# Lecture notes: designing a three-helix minibinder against a SUKH-3 immunity protein

The residue to notice first on this target is an aspartate in a loop, because three neighbouring residues on one binder helix reach it at once. The target is a SUKH-3 immunity protein from Micromonosporaceae, and the binder is a 91-residue minibinder. Every structure and every outcome below is computed by a prediction model; no assay has measured any of them.

Target sequence: MMQAMDQRWGGLGRELRKLGMWRHLPAERAAEAEALVAEGGYPLRLSDGAQGVNWFFVDGEEMAEAGVPRELRDLMPALEAHGVAFHVDELAYPAGGVEDGDYVVSINGRRCVVWTAEDWRTDQAWTVAVVRPLAVLNDLLAEARATPRLFTLYAGMNDGVVWLLDPRIVDAVADSGLVEEREIPALAVLG
Starting binder sequence: SEAEKIEYLIELVENTIAELKLERTIFFYRAAAENGVNPHHIRHFRRKGRRREDSDSDDDRELEKIDDEFQDMIDYLEELLFELEEELAKL

Structure prediction before any mutation:
């Protein structure tokens, strides 16, 4: 019944607020965001007033097409707030196409193979181009002993989403039973 | 102040653009998942560099119309955002 669903969504909204999902917003706006999640406004309403703070659009096509430094620039202020400063250097981008080699960057001197020819053959290049550089940033966050991590949602799409969240927020989403597996934010890890 | 009011409107418009982009992403991701369509099909609905697809499917045409509606709304708001930013720069 819709009444029972509203109660479970309300529980999720309250837990997310308790965990600090909207702590960057004035209390009135945080209450509005919580109320909209209580109506089943996932994932849309988690983004209310949060862009540039704890969530970002990352274009998988741009990441795959030599855009890693440009796309990741938007994350720099948010990561600096958690003690991580980073820079990206292009090490290789195959000018003659994917058969000429890998797209490789360095993030704070750490080699990151953004994609290989195999990734293109399996239609994974746009997705892994988002995930792999973020996994390196997650290593940096862990070494800085920061609490949040970078999670992806809809990775590879032109308006894919990256969240900078306390893992407990993602656990709350997963444990709610309200959200299908494919729409639970995924921790960016090397795979 | 007038500058503060314009800054508020800029923020509101920016947030609305982000909301529309996210709604479009959610819609097309869920549509692809329900129909077993790979991410390449989703990519073909982008407006920039739009190409005629070889598909003549009525479903593909309907999805293109929905994407066009999202893009039309986003284009309108981006034009409004540009106008607001110009007004702010005059102050």
């Amino acid at each position: 019944m819709m009444q029972a669903m509203d109660q479970r969504w309300g529980g999720l909204g309250r837990e997310l607020r308790k965990l600090g999902m909207w702590r960057h917003l004035p209390a009135e706006r945080a209450a509005e965001a919580e109320a909209l999640v209580a109506e089943g406004g996932y994932p849309l309403r988690l983004s209310d007033g949060a862009q540039g703070v704890n969530w970002f659009f990352v274009d998988g096509e741009e990441m795959a097409e030599a855009g890693v430094p440009r796309e990741l620039r938007d994350l720099m202020p948010a990561l600096e707030a958690h003690g991580v400063a980073f820079h990206v250097d292009e090490l290789a981008y195959p000018a003659g196409g994917v058969e000429d080699g890998d797209y490789v960057v360095s993030i704070n001197g750490r080699r990151c193979v953004v994609w290989t020819a195999e990734d293109w053959r399996t239609d994974q290049a746009w997705t892994v181009a988002v995930v792999r550089p973020l996994a390196v940033l997650n290593d940096l966050l862990a070494e800085a002993r920061a609490t949040p991590r970078l999670f992806t949602l809809y990775a590879g799409m032109n308006d894919g989403v990256v969240w900078l969240l306390d893992p407990r927020i993602v656990d709350a989403v997963a444990d709610s039973g309200l959200v299908e597996e494919r729409e639970i934010p995924a921790l960016a890890v090397l795979g | 102040s007038e500058a503060e009011k314009i800054e508020y409107l800029i923020e509101l418009v920016e947030n609305t653009i982000a909301e529309l982009k996210l709604e479009r992403t959610i819609f097309f991701y869920r549509a692809a998942a329900e129909n077993g369509v790979n991410p390449h099909h989703i990519r073909h609905f982008r407006r920039k560099g739009r190409r005629r697809e070889d598909s003549d499917s009525d479903d593909d045409r309907e999805l293109e119309k929905i994407d066009d509606e999202f893009q039309d709304m986003i284009d309108y708001l981006e034009e409004l955002l540009f106008e607001l930013e110009e007004e702010l720069a005059k102050l």

That aspartate is the target's Asp159. In the starting design, binder Lys21, Arg24 and Thr25 all contact it from helix 1. The same helix meets the target's Phe57, Tyr154, Met157 and Arg182, while helix 2 lies near Asp123, Trp126 and Asn158. Helix 3 has no steady contact with the target. Each mutant below is compared with the parent, meaning the best design so far.

1. The first mutant carries tyrosine 29 to aspartate in helix 1, histidine 40 to serine and phenylalanine 45 to glutamine in helix 2, and aspartate 60 to glutamate in helix 3. Tyr29 packs against the target's Tyr154, Met157 and Arg182; His40 only grazes Asp123, and the other two touch nothing steadily. Predicted affinity is higher, so all four changes enter the parent. Asp29 keeps Tyr154, gives up Met157 and forms a salt bridge with Arg182, while Ser40 packs on Trp126. The binder also shifts, and Leu22 trades Leu44 and Phe57 for Leu46 and Tyr154. Pairing an acid with Arg182 is a plausible contributor, but four changes arrive together and none can be credited alone.

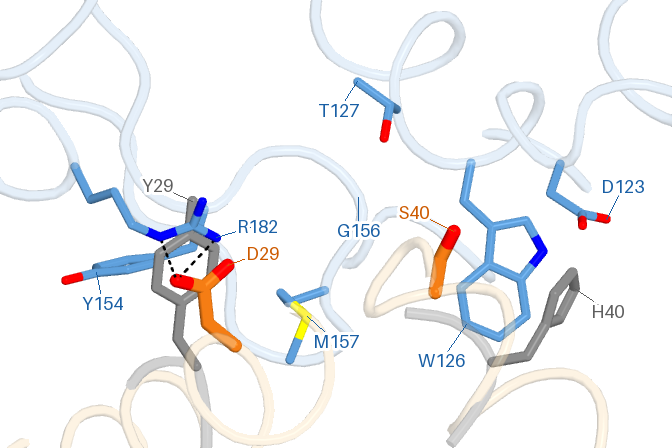
Close-up of tyrosine 29 to aspartate and histidine 40 to serine near the target's Trp126, Tyr154 and Arg182, with old side chains gray, new ones orange and target residues blue. Only one of the repeated predictions is pictured each time, with dashes for its possible hydrogen bonds; the discussion ignores those that don't recur across predictions.

2. Next come lysine 21 to glutamate and arginine 24 to lysine, both in helix 1. Lys21 packs on the target's Phe57 and Asp159, and Arg24 holds a salt bridge with Asp159. Predicted affinity is much lower, and the parent stays. The model finds no placement it trusts, so there are no new contacts to read. A likely factor is that Glu21 brings negative charge towards an aspartate, though the two changes are not separated.

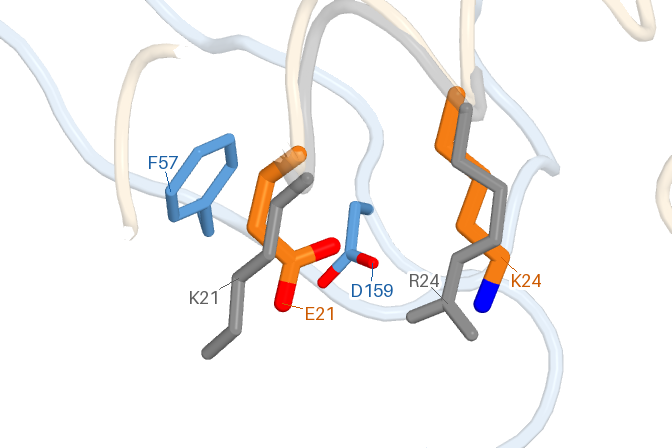
Close-up of lysine 21 to glutamate and arginine 24 to lysine, laid onto the earlier design's pose, near the target's Phe57 and Asp159.

3. This mutant has alanine 33 to tyrosine in helix 1 and histidine 44 to methionine in helix 2. Ala33 lightly brushes the target's Arg182, and His44 packs on Trp120 and Trp126. Computed binding is about level with the parent, which is kept. Tyr33 now packs on Arg182, Met44 still covers both tryptophans, and Arg30 gains a salt bridge with Glu180. The added contacts bring no clear predicted benefit, and the contacts do not say why.

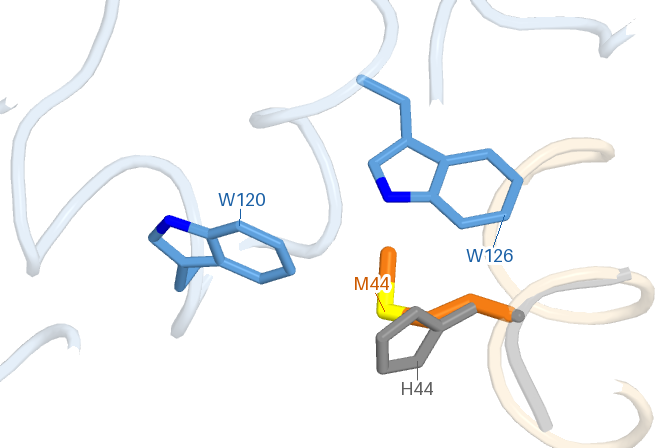
Close-up of histidine 44 to methionine near the target's Trp120 and Trp126.

4. Here asparagine 38, in the loop between helices 1 and 2, changes to alanine, and histidine 41 in helix 2 changes to lysine. Asn38 hydrogen-bonds to the backbone of the target's Asp123; His41 packs on that residue and hydrogen-bonds to it too. Computed binding goes up, and both changes are carried forward. Ala38 packs on Asp123, and Lys41 packs there and forms a salt bridge. Elsewhere, Thr25 packs on Asp159, Arg30 pairs with Glu180, and Pro39 meets Gly156. Lysine's full positive charge probably suits Asp123 better than a mostly neutral histidine, but the pair is not split.

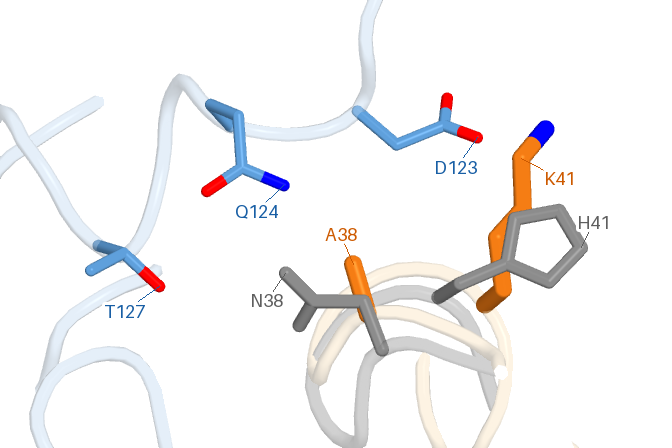
Close-up of asparagine 38 to alanine and histidine 41 to lysine near the target's Asp123, Gln124 and Thr127.

5. Two helix 3 changes follow: aspartate 59 to glutamate and phenylalanine 70 to tyrosine. Neither old residue has a steady contact with the target. Predicted affinity barely moves, and the parent is unchanged. The new residues also stay clear of the target, though Gln45 picks up packing on Asn158. Similar side chains away from the interface would be expected to matter little.

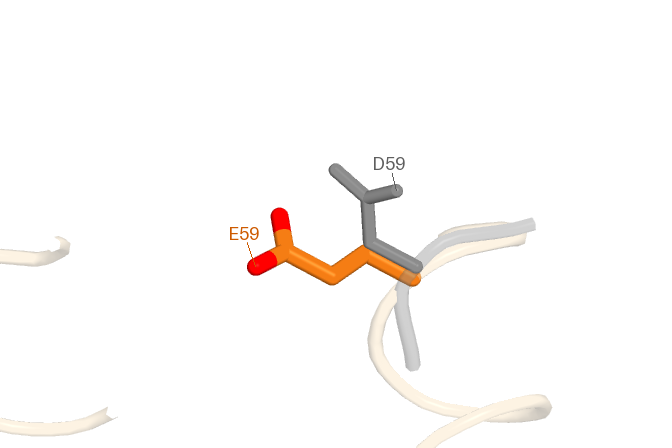
Close-up of aspartate 59 to glutamate, with no target residue close enough to be drawn.

6. Glutamate 4 to alanine, near the start of helix 1, is joined by methionine 73 to lysine in helix 3. Both old residues lie away from the target. Computed binding is essentially the same, so the parent remains. Neither new residue reaches the target, and Leu22 loses its packing on Tyr154 without a clear predicted cost.

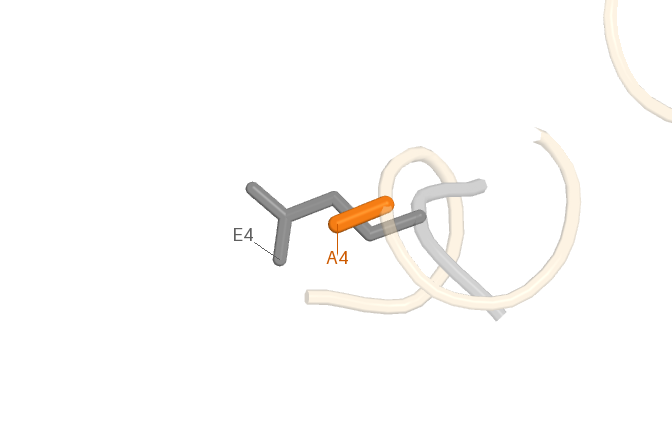
Close-up of glutamate 4 to alanine, with no target residue close enough to be drawn.

7. Four changes are made: glutamate 2 to lysine, isoleucine 26 to proline and aspartate 29 to tyrosine in helix 1, and serine 40 to glycine in helix 2. Glu2 touches nothing; Ile26 packs on the target's Tyr154; Asp29 packs there and pairs with Arg182; Ser40 packs on Trp126. Predicted affinity decreases sharply, and the parent stays. Pro26 keeps Tyr154, Tyr29 packs on Tyr154 and Met157 but has no salt bridge, and Gly40 makes only faint contacts. The pose shifts, and Arg30 loses Glu183. Proline fits poorly inside a helix, which may contribute, but the changes are not separated.

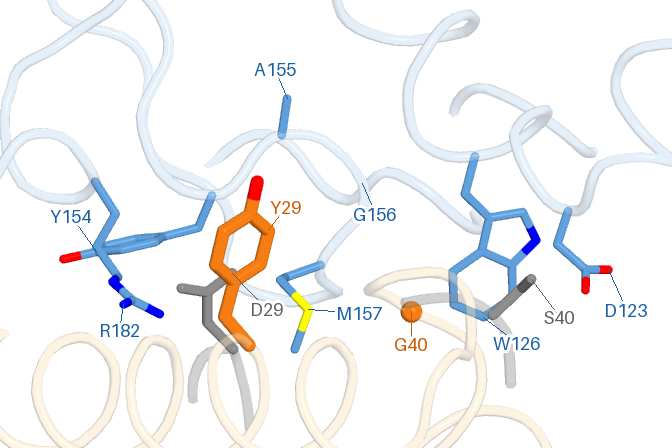
Close-up of aspartate 29 to tyrosine and serine 40 to glycine near the target's Trp126, Tyr154, Met157 and Arg182.

8. Serine 55 to alanine, in the loop before helix 3, is combined with methionine 73 to lysine. Neither position touches the target. Predicted affinity is unchanged within the model's resolution, and the parent is retained. Both new residues remain off the interface, which probably explains the small effect.

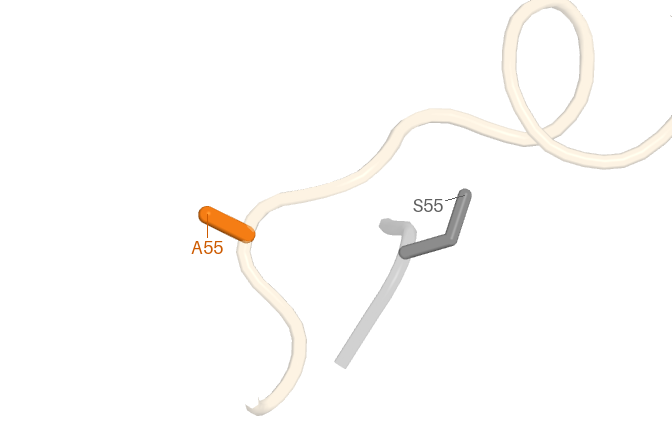
Close-up of serine 55 to alanine, with the old binder laid onto the new pose and no target residue close enough to be drawn.

9. In helix 2, histidine 44 changes to arginine and arginine 47 to leucine. His44 packs on the target's Trp126, and Arg47 packs on Glu61 and forms a salt bridge with it. Computed binding is about the same, so neither change is adopted. Arg44 has no steady contact, and Leu47 only skims Glu61 and Glu65. The salt bridge to Glu61 therefore seems to add little in this model, unless the two changes offset each other.

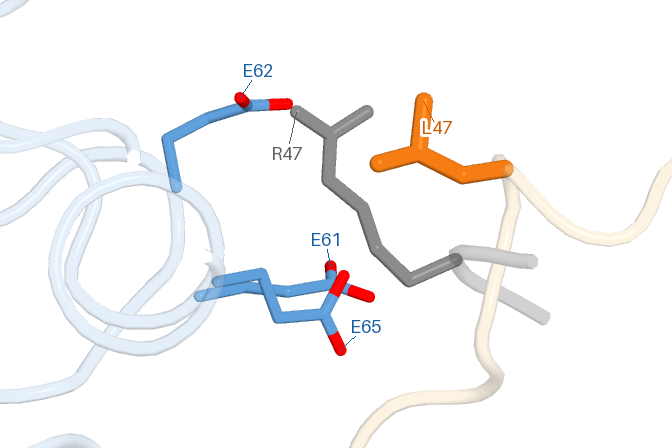
Close-up of arginine 47 to leucine, with the old binder laid onto the new pose, near the target's Glu61, Glu62 and Glu65.

10. Now threonine 25 changes to histidine in helix 1, with proline 39 to leucine, serine 40 to threonine and lysine 41 to histidine in helix 2. Thr25 packs on the target's Tyr154, Met157 and Asp159 and hydrogen-bonds to the Asp159 backbone. Pro39 packs on Gly156 and Met157, Ser40 on Trp126, and Lys41 pairs with Asp123. Computed binding drops a long way, and the parent holds. No reliable pose emerges. Bulkier groups at 25 and 39 may crowd close contacts, but no single change can be blamed.

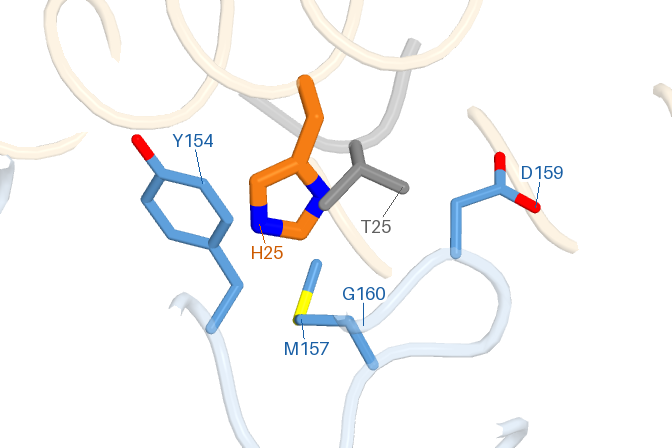
Close-up of threonine 25 to histidine near the target's Tyr154, Met157 and Asp159.

11. Arginine 43 to asparagine and histidine 44 to isoleucine both lie in helix 2. Arg43 makes a passing contact with the target's Asn158, and His44 packs on Trp126. Predicted affinity stays roughly level, as does the parent. Both new residues lack steady contacts, which suggests that this patch carries little of the predicted binding.

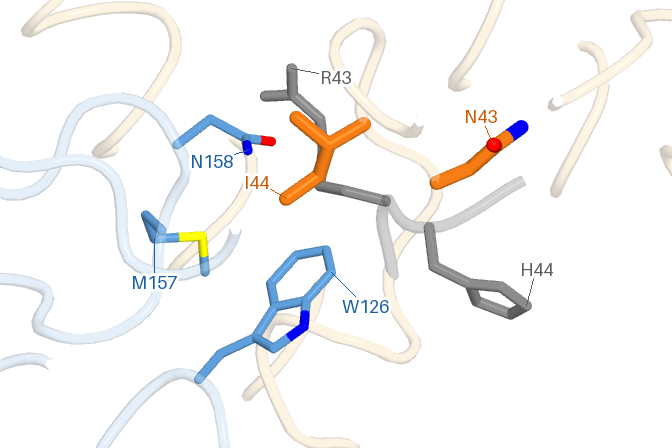
Close-up of arginine 43 to asparagine and histidine 44 to isoleucine near the target's Trp126, Met157 and Asn158.

12. Lysine 21 to arginine and phenylalanine 28 to tryptophan are both in helix 1. Lys21 packs on the target's Phe57 and Asp159; Phe28 lightly meets Met157. Computed binding shows no clear change, and the parent is kept. Arg21 retains its packing and adds a salt bridge with Asp159, while Trp28 packs on Met157. Arg24 loses its bridge to Asp159, and Arg30 loses Glu180 and Glu183. Arg21 may stand in for Arg24, since both carry positive charge.

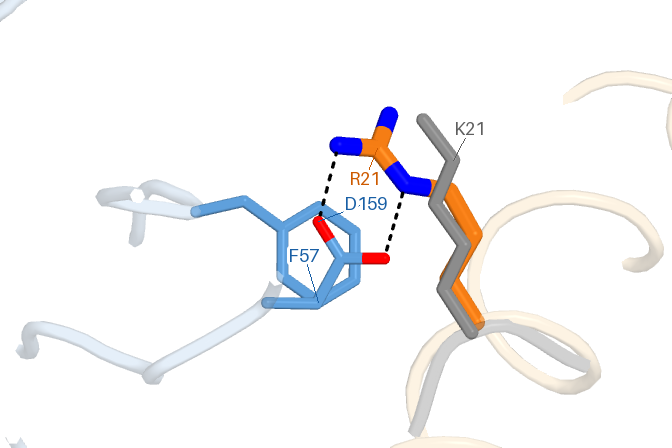
Close-up of lysine 21 to arginine near the target's Phe57 and Asp159.

13. This mutant combines lysine 21 to histidine, threonine 25 to arginine and arginine 30 to histidine in helix 1 with lysine 48 to tryptophan in helix 2. Lys21 packs on the target's Phe57 and Asp159, and Thr25 on Tyr154, Met157 and Asp159, with its backbone hydrogen bond. Arg30 pairs with Glu180 and Glu183 despite nearby Arg182; Lys48 touches nothing. Predicted affinity is far lower, and the parent stands. The model offers no dependable pose. Weaker positive charge at 21 and 30 may contribute, but the four effects are entangled.

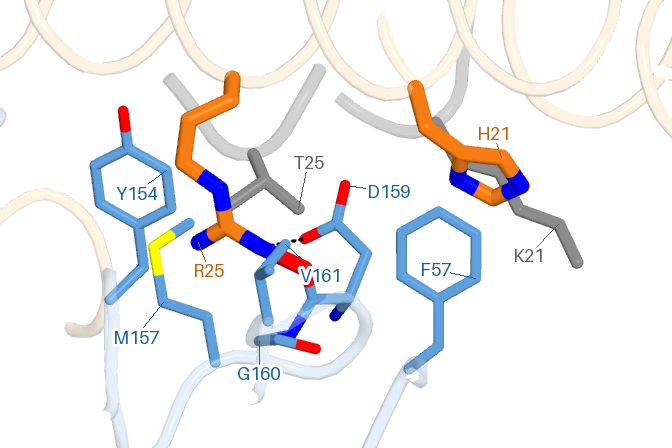
Close-up of threonine 25 to arginine and lysine 21 to histidine near the target's Phe57, Tyr154, Met157 and Asp159.

14. Threonine 25 to histidine returns, with alanine 38 to glutamine in the loop and isoleucine 42 to serine and histidine 44 to isoleucine in helix 2. Thr25 has the contacts just described, Ala38 packs on the target's Asp123, Ile42 brushes Met157, and His44 packs on Trp126. Predicted affinity falls steeply, leaving the parent in place. His25 keeps all its predecessor's contacts, but the other three have none. The pose shifts, and Leu22 and Ile26 lose Tyr154. Lost packing is a reasonable explanation, though its source is not isolated.

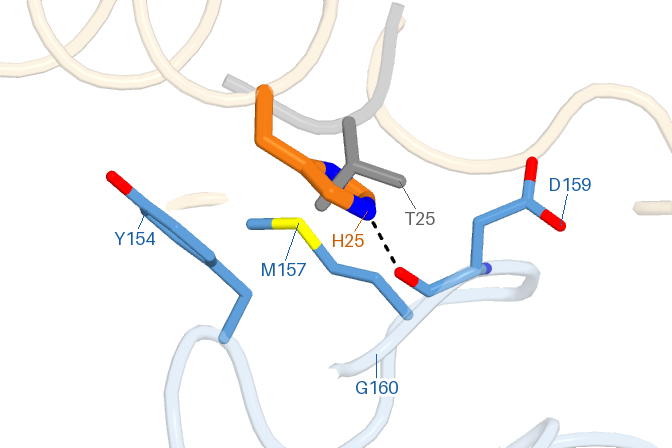
Close-up of threonine 25 to histidine near the target's Tyr154, Met157 and Asp159.

15. Isoleucine 6 to leucine in helix 1 accompanies serine 55 to alanine in the loop before helix 3. Neither old residue contacts the target. Computed binding is nearly identical, and the parent carries on. The new residues make no contacts either, consistent with two mild changes away from the interface.

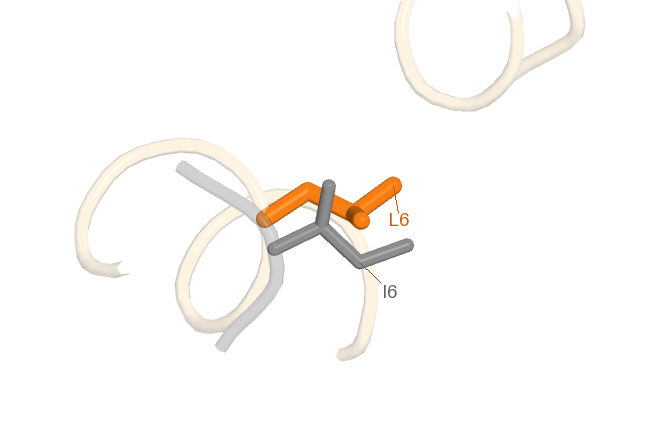
Close-up of isoleucine 6 to leucine, with no target residue close enough to be drawn.

16. Helix 1 takes lysine 21 to threonine, arginine 24 to lysine and aspartate 29 to glutamate, and helix 2 takes isoleucine 42 to glutamate. Lys21 packs on the target's Phe57 and Asp159, Arg24 pairs with Asp159, Asp29 packs on Tyr154 and pairs with Arg182, and Ile42 grazes Met157. Predicted affinity is much lower, and the parent remains. Thr21 keeps its packing, but Lys24 and Glu42 have no steady contact, and Glu29 packs on Tyr154 and Met157 without the salt bridge. The pose shifts too. Losing charge pairs at Asp159 and Arg182 probably hurts, although the changes come together.

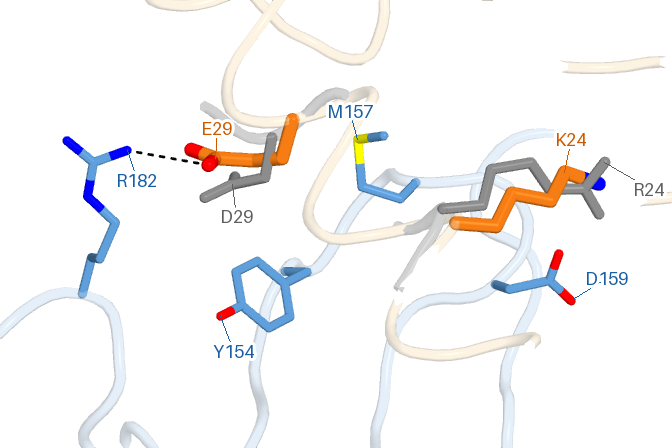
Close-up of aspartate 29 to glutamate and arginine 24 to lysine near the target's Tyr154, Met157, Asp159 and Arg182.

17. Glutamate 4 to alanine, isoleucine 6 to leucine and threonine 16 to lysine in helix 1 are joined by lysine 65 to glutamate in helix 3. None of the four old residues touches the target. Predicted affinity holds steady, and so does the parent. The replacements also stay clear, while Arg43 gains a salt bridge with Glu61 that brings no evident predicted gain.

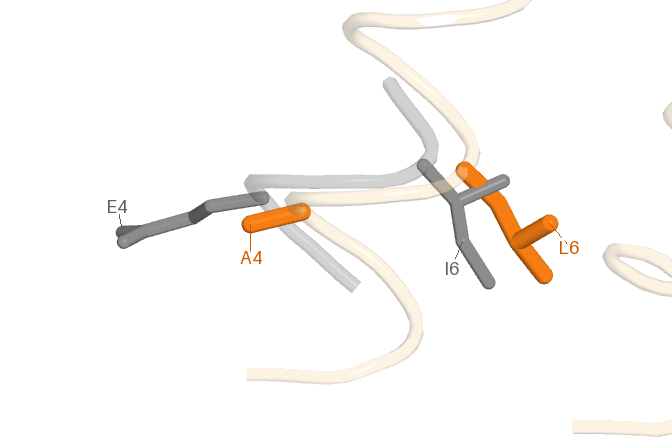
Close-up of glutamate 4 to alanine and isoleucine 6 to leucine, with no target residue close enough to be drawn.

18. Lysine 21 to asparagine, aspartate 29 to serine and arginine 30 to methionine fall in helix 1, and alanine 38 to leucine in the loop. Lys21 packs on the target's Phe57 and Asp159, Asp29 pairs with Arg182, Arg30 pairs with Glu180 and Glu183, and Ala38 packs on Asp123. Computed binding goes down severely, and the parent is not replaced. No trustworthy pose is found. Three charged side chains become neutral here, a likely but unisolated cause.

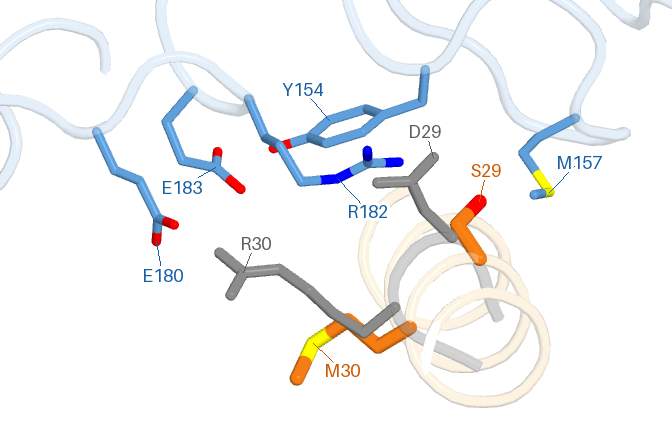
Close-up of aspartate 29 to serine and arginine 30 to methionine, laid onto the earlier design's pose, near the target's Tyr154, Glu180, Arg182 and Glu183.

The best design overall is the parent set by the fourth mutant. It differs from the start at positions 29, 38, 40, 41, 45 and 60, and its predicted affinity is higher.

Final binder sequence: SEAEKIEYLIELVENTIAELKLERTIFFDRAAAENGVAPSKIRHQRRKGRRREDSDSDDERELEKIDDEFQDMIDYLEELLFELEEELAKL

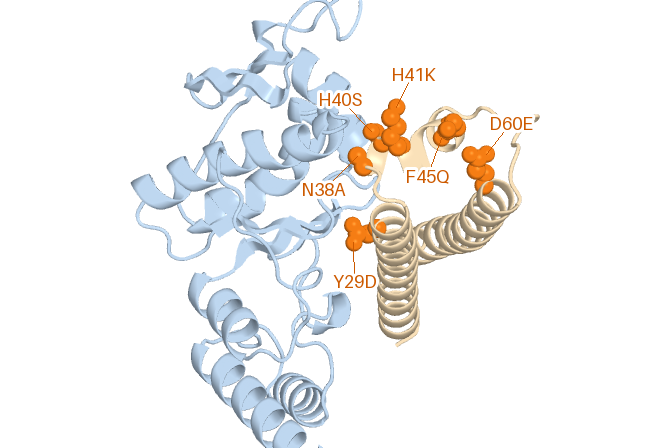
The whole final complex, with the target pale blue, the binder pale orange, and the side chains that differ from the start shown as orange spheres.

**What this target wants from a binder**

The predictions favor a helix 1 whose charges answer the target's. Near Asp159 they favor a positive residue at 21, where lysine and arginine both serve, and arginine at 24; lysine at 24 appears only in mutants that fall far. Aspartate at 29 suits Arg182, and arginine at 30 suits Glu180 and Glu183. Between them, threonine at 25 fits against Tyr154, Met157 and Asp159, with Leu22 and Ile26 adding greasy packing on Tyr154.

Around Asp123, the predictions favor small alanine at 38 and positive lysine at 41, with proline at 39 and serine at 40 beside them. Positions 44 and 47 look forgiving, as do the tested sites that never touch the target.

What to avoid is negative or neutral replacements at 21, histidine or arginine at 25, proline at 26, and loss of charge at 29 or 30. These warnings come from mutants with several changes, so each is a lead to test singly, not a settled rule.